Variants of an antibody Fv against the phosphocarrier protein HPr

The target was HPr, the phosphocarrier protein of the phosphotransferase system, from Gammaproteobacteria.

Target sequence: MLKKTLTIINQLGLHARAATKLVKLASQFESSIQVKRREREVNGKSIMGVMLLAAAKGSQIELIVNGADETSAMSELCHLIQNGFGEEK

Starting Fv, numbered sequentially along each chain: VH: QVQLVQSGAEVKKPGSSVKVSCKASGGNFSTEATHWVRQAPGQGLEWIGRIILFFGLTNYNQKFKGRATITADKSTSTAYMELSSLRSEDTAVYYCARKNQKYGLALSYWGQGTLVTVSS VL: QIQLTQSPSSLSASVGDRVTITCSASSSDKNIYWYQQKPGKAPKAWIYYTSPLVSGVPSRFSGSGSGTDYTLTISSLQPEDFATYYCQQADYYPWTFGGGTKVEIK

Computed backbone of the complex, before any changes:
């Protein structure tokens, strides 16, 4: 199991397009992926779950990744988020 | 089922560039990573990099230090790998490859390979 | 970056022999992948997540290991098994392959 805290850096935050990218990337891995913001923890493979986090620019989220490919999954998800989902920062 | 078809063999002079194409059919071109791997004659496999077009994510082996550029064109389902400032040691078969999610991260789909020969 | 050292680099064996190939990583990995390659052909995925076999791979092949030390074993070598075998890690970028082990007929 791996855990890592990341800051949302794109202007629009974890809105529908960014959430879609997160979910589509997460769904390519066997590992379970949870995304936590404050007291809410959601399935990172669920678009509705991820959107409920309402994580704006500057919000901290925690990735919780567990499974056979957890190291690769964490690395790719961190890359996507730290790249601002390919959006304006 | 995914099929990857690469451009034909090329002969290049030192100092020039080569751009190898990889046309995909099947699978989801935009959301799935396309990897590039090369193999010099009689030598092992060497990972060059990969692109995941939908996410705008690229990653390169630093060994190629800015000489490799990987791009993709969604409208043609074609990925490209360009290697600049060619040297004789860049003579190799260049492969594109993709994972099959059924087998984790294993590269299960391979192009036929493109021989690039760099000679004076 | 993670270096994978395969041993031996080549071996000669007879049909029916038990063959073991090792892959040692410079730092701990979660899993190792194995590929079989025959001359003039692209590599074929052979073993994923260290142990499970890719569909169509004969049951005489097995994979094991954890941390830094991994093996591929052929319990009874067959004529079609003469090839080069590569281990690979995909935990960290850059992805890296072992140098290969060429299995030849004695």

All structures and changes in binding described here were predicted by computation, and none was measured.

The first variant combined heavy E32L with heavy F55Y and gave a large predicted loss. In the parent, heavy Phe55 lay against target Lys21, Lys24, Leu25 and Leu80, while heavy Glu32 only grazed target Gln28. The variant could not be placed reliably on the target. A tyrosine hydroxyl may be costly to bury among those aliphatic groups, but the two mutations were not tested apart.

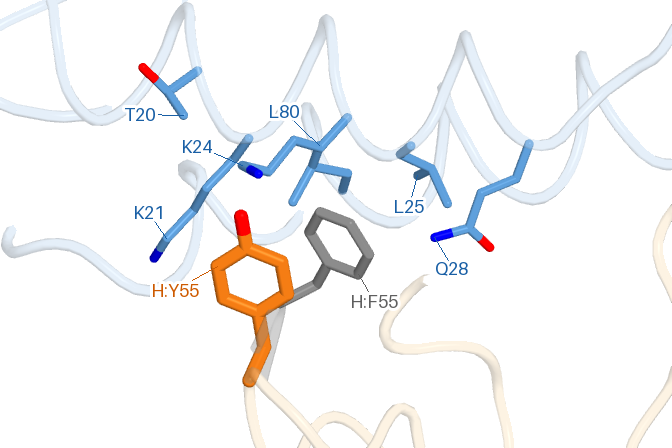
Heavy F55Y laid onto the parent's pose, with the old side chain gray, the new one orange, and target residues including Lys21, Lys24, Leu25 and Leu80 blue. Throughout, dashed lines are the polar contacts of just the one model drawn; some don't hold up in repeat predictions, and the text doesn't count them.

Heavy G56A with light Y92F was predicted to be neutral, and the parent was retained. Heavy residue 56 remained at the edge of target Asn83, and light Phe92 rested on target Thr71 as the tyrosine had, suggesting that the hydroxyl contributed little.

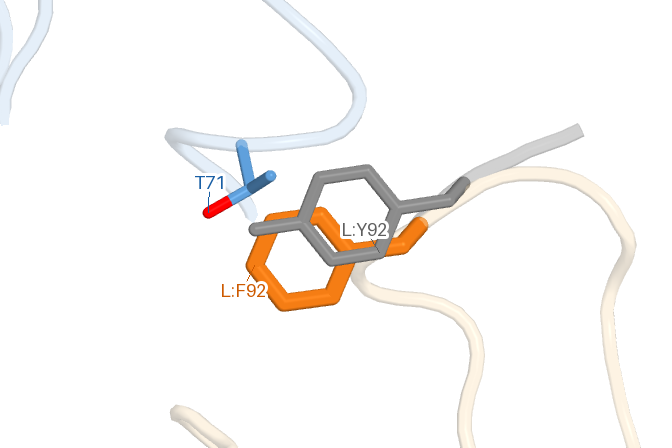
Light Y92F beside target Thr71.

Heavy T31E produced a predicted gain and became the new parent. The threonine, in CDR-H1, had made a backbone hydrogen bond to target Gln28. Glutamate kept that bond while adding packing and a salt bridge with target Lys24. Its methylene groups probably lay along the lysine while carrying the carboxylate within reach of the positive charge.

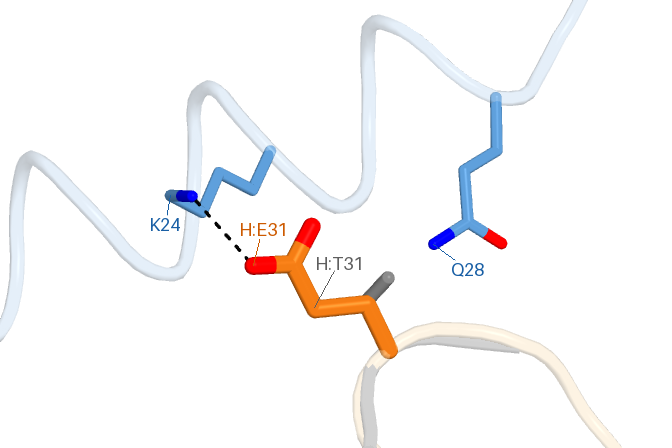
Heavy T31E with target Lys24 and Gln28.

Heavy L57H was predicted to be strongly deleterious. The leucine, in CDR-H2, had packed against target His79 and Leu80, and with histidine no dependable binding geometry emerged. A flat, polar imidazole was presumably a poor substitute for a branched hydrocarbon on this helical surface.

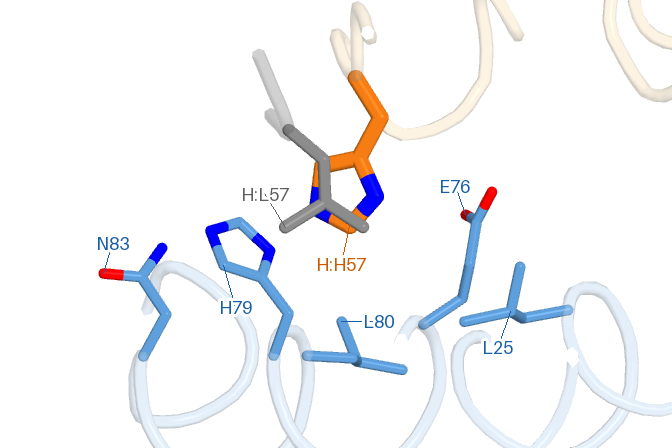
Heavy L57H near target His79, Leu80 and Asn83.

Pairing heavy K99Y with light Y93K led to a predicted loss. Heavy Lys99 had hydrogen-bonded to the backbone of target Gln28, and the tyrosine still bonded to that residue. Light Tyr93 had both lain against target Glu76 and hydrogen-bonded to it, whereas lysine offered only a salt bridge. Since heavy Arg50 already paired with that glutamate, a second charge may not have repaid the lost ring, although either mutation could have been responsible.

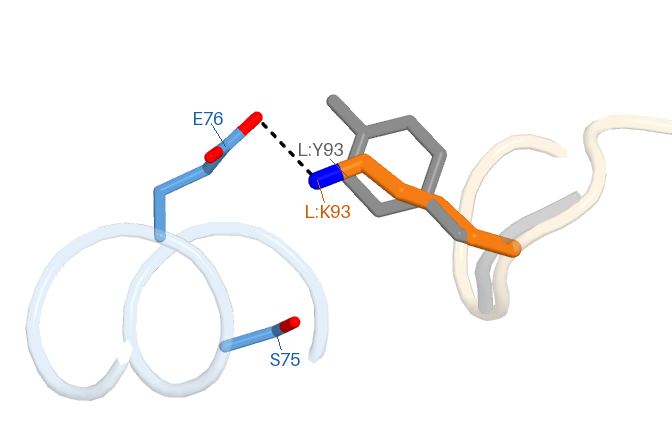
Light Y93K with target Ser75 and Glu76.

Heavy E32I together with light Y92T was predicted to be beneficial, and both were carried forward. Heavy Glu32 had no persistent contact in this parent, and isoleucine only brushed target Gln28. Light Thr92 gave up most of the tyrosine's contact with target Thr71. Heavy Lys99 also exchanged its bond to the backbone of target Gln28 for another with the same residue. These contacts did not readily explain the gain, and neither mutation could be credited alone.

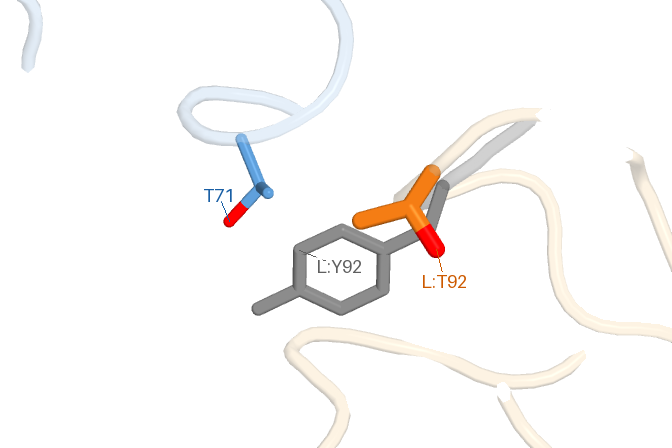
Light Y92T beside target Thr71.

A predicted loss followed from heavy F54L with heavy L105F. Heavy Phe54 had covered target Lys21 and Lys24, which leucine scarcely reached. Conversely, heavy Phe105 packed against target Phe29, Asp69, Ser72 and Glu76, where leucine had made only glancing contact. Heavy Arg50 gained a hydrogen bond to target His79, but heavy Lys99 lost its bond to target Gln28, and light Tyr49 its packing on target Glu30. The added bulk in CDR-H3 either failed to compensate or was itself disruptive.

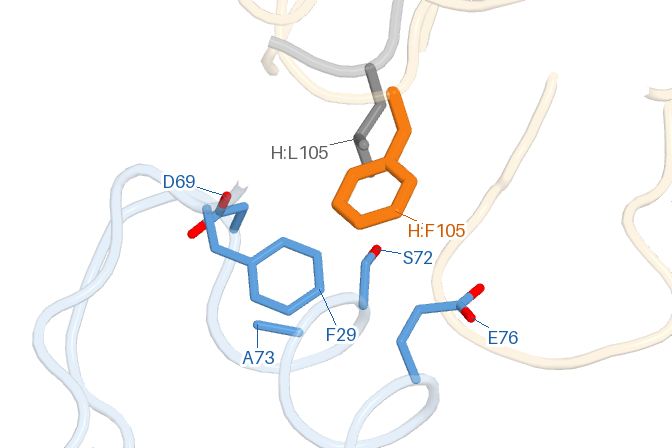
Heavy L105F among target Phe29, Asp69, Ser72 and Glu76.

Light N31D caused a large predicted loss. The asparagine, in CDR-L1, had hydrogen-bonded to the backbone of target Ala68, whereas aspartate only skimmed target Ala68, Thr71 and Ser72. The Fv shifted, and heavy Glu31, Leu57 and Gln101 lost their packing on target Lys24, His79 and Gln28, respectively. The likely cause was the replacement of an amide donor by a negative charge beside the acidic target loop bearing Asp69 and Glu70.

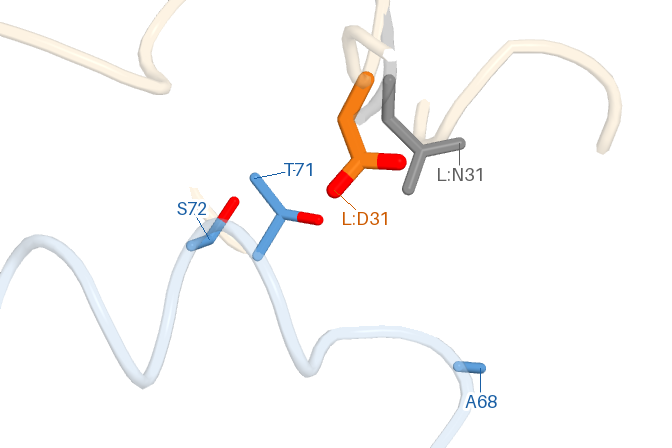
Light N31D with target Ala68, Thr71 and Ser72, the parent laid onto the variant's pose.

The combination of heavy E31Y and heavy L57N was predicted to be strongly deleterious. No trustworthy complex was obtained. Tyrosine could not reproduce the salt bridge from heavy Glu31 to target Lys24, and asparagine put a polar amide where heavy Leu57 had met target His79, Leu80 and Asn83. Either change could have contributed.

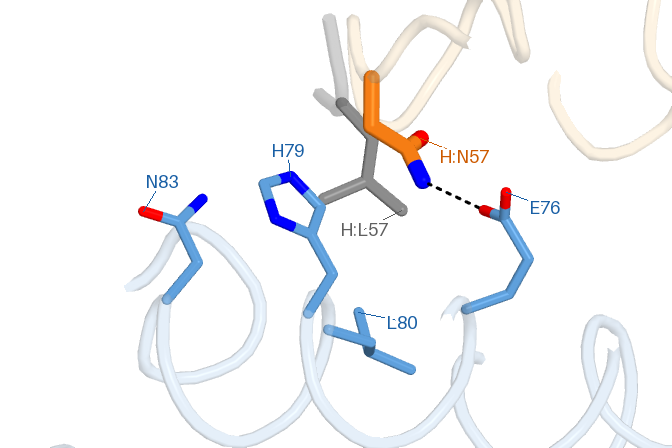
Heavy L57N near target Glu76, His79, Leu80 and Asn83.

Heavy E31D gave a large predicted loss. Aspartate preserved the salt bridge with target Lys24 and the backbone hydrogen bond to target Gln28 but, being one methylene shorter, no longer packed against the lysine. Heavy Leu105 meanwhile gained contact with target Phe29. Reach appeared to matter as well as charge, though the contacts did not account for so large an effect.

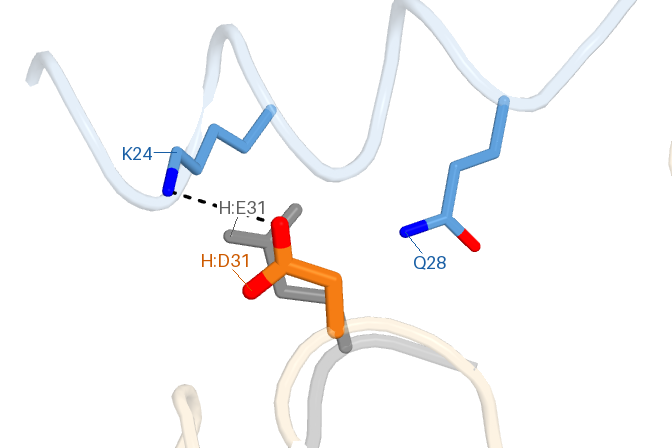
Heavy E31D with target Lys24 and Gln28.

For heavy L57P, the predicted loss was large. Proline kept the leucine's contacts with target His79 and Asn83 but not with target Leu80. Because proline also restricts the backbone and lacks an amide hydrogen, strain in CDR-H2 may have mattered more than the missing contact.

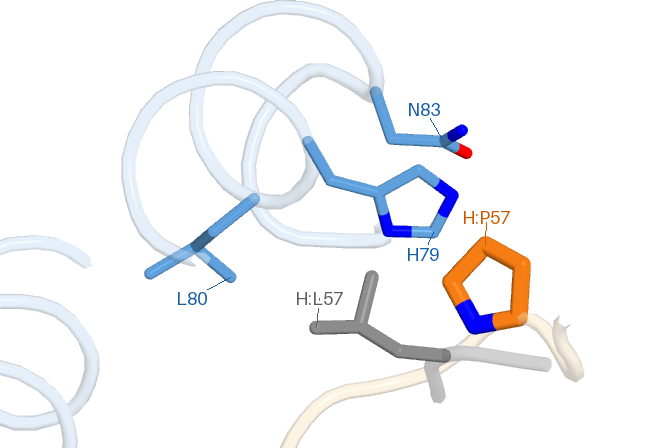
Heavy L57P with target His79, Leu80 and Asn83.

Heavy T58L with light P52K yielded a predicted gain, and this variant became the parent. Light Pro52, in CDR-L2, had made no lasting contact, whereas lysine formed a salt bridge with target Glu30. Heavy residue 58 went from grazing target His79 to having no stable partner. Heavy Leu57 ceased to pack against target Leu80 and Asn83, as did light Tyr49 against target Glu30. The new ion pair was a plausible source of the gain, but its effect was not separated from that of the heavy mutation.

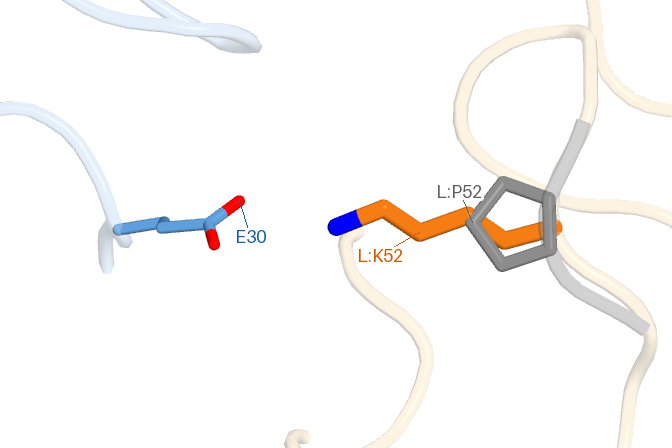
Light P52K beside target Glu30.

Heavy E31L was predicted to be deleterious. The backbone hydrogen bond to target Gln28 survived, but both the salt bridge and the packing with target Lys24 disappeared. A new bond from heavy Gln101 to the backbone of target Gln28, and contact between heavy Leu105 and target Ser72, did not make up the difference. Taken with the aspartate variant, this suggested that the site favored glutamate's length and charge together.

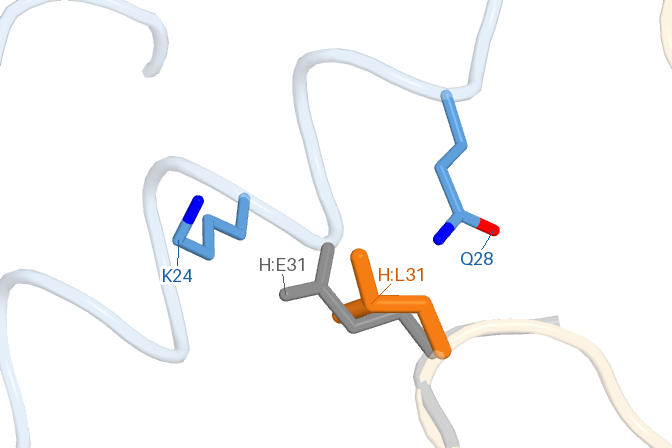
Heavy E31L with target Lys24 and Gln28.

Light Y49E resulted in a predicted loss. The tyrosine had lain across target Ala68 and Asp69 and hydrogen-bonded to the latter. Glutamate retained only the alanine contact and brought its carboxylate close to target Glu30, while heavy Lys99 lost its bond to target Gln28. Charge repulsion probably compounded the removal of the ring and its hydroxyl.

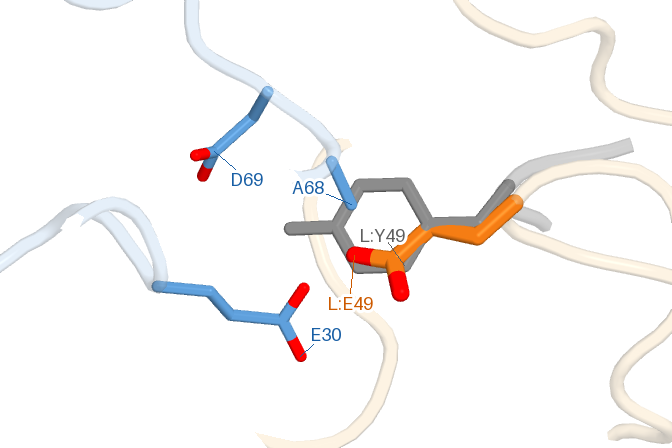
Light Y49E with target Glu30, Ala68 and Asp69.

Heavy F55W combined with heavy Q101Y was predicted to be strongly deleterious. In the parent, heavy Phe55 sat among target Lys21, Lys24, Leu25 and Leu80, and heavy Gln101 rested on target Gln28. The variant had no well-defined binding mode. Both replacements were larger and may have crowded the interface, but their separate effects were unknown.

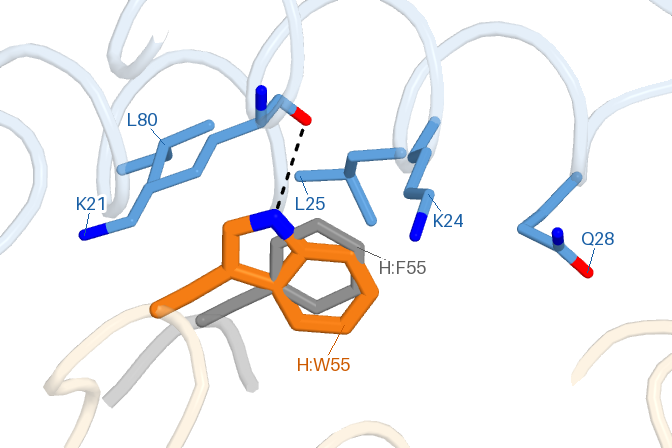
Heavy F55W near target Lys21, Lys24, Leu25 and Leu80.

The best design carried heavy T31E, E32I and T58L with light P52K and Y92T, and showed a large predicted gain over the starting Fv.

Its sequence: VH: QVQLVQSGAEVKKPGSSVKVSCKASGGNFSEIATHWVRQAPGQGLEWIGRIILFFGLLNYNQKFKGRATITADKSTSTAYMELSSLRSEDTAVYYCARKNQKYGLALSYWGQGTLVTVSS VL: QIQLTQSPSSLSASVGDRVTITCSASSSDKNIYWYQQKPGKAPKAWIYYTSKLVSGVPSRFSGSGSGTDYTLTISSLQPEDFATYYCQQADTYPWTFGGGTKVEIK

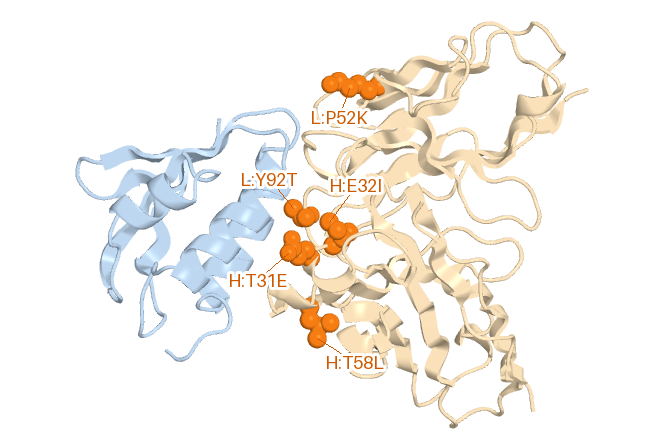
The final complex, with the target pale blue, the Fv pale orange, and side chains that differ from the start as orange spheres.

On the target's helical face, the predictions favored glutamate at heavy 31, able both to pack against target Lys24 and to pair with its charge. They also favored nonpolar CDR-H2 side chains: heavy Leu57 against target His79, and heavy Phe54 and Phe55 over the patch formed by target Lys21, Lys24, Leu25 and Leu80, although the phenylalanines were changed only in double mutants. Heavy Lys99 and Gln101 remained as partners of target Gln28.

Around the target's acidic residues, the predictions favored hydrogen-bond donors and suitably placed positive charges. Light Asn31 and Tyr49 engaged target Ala68 and Asp69, light Lys30 and Lys52 paired with target Glu70 and Glu30, respectively, and heavy Arg50 and light Tyr93 shared target Glu76. An aromatic ring appeared dispensable at light 92. The predictions disfavored carboxylates at light 31 and 49, histidine or proline at heavy 57, and aspartate or leucine at heavy 31, where neither charge nor bulk alone could stand in for glutamate.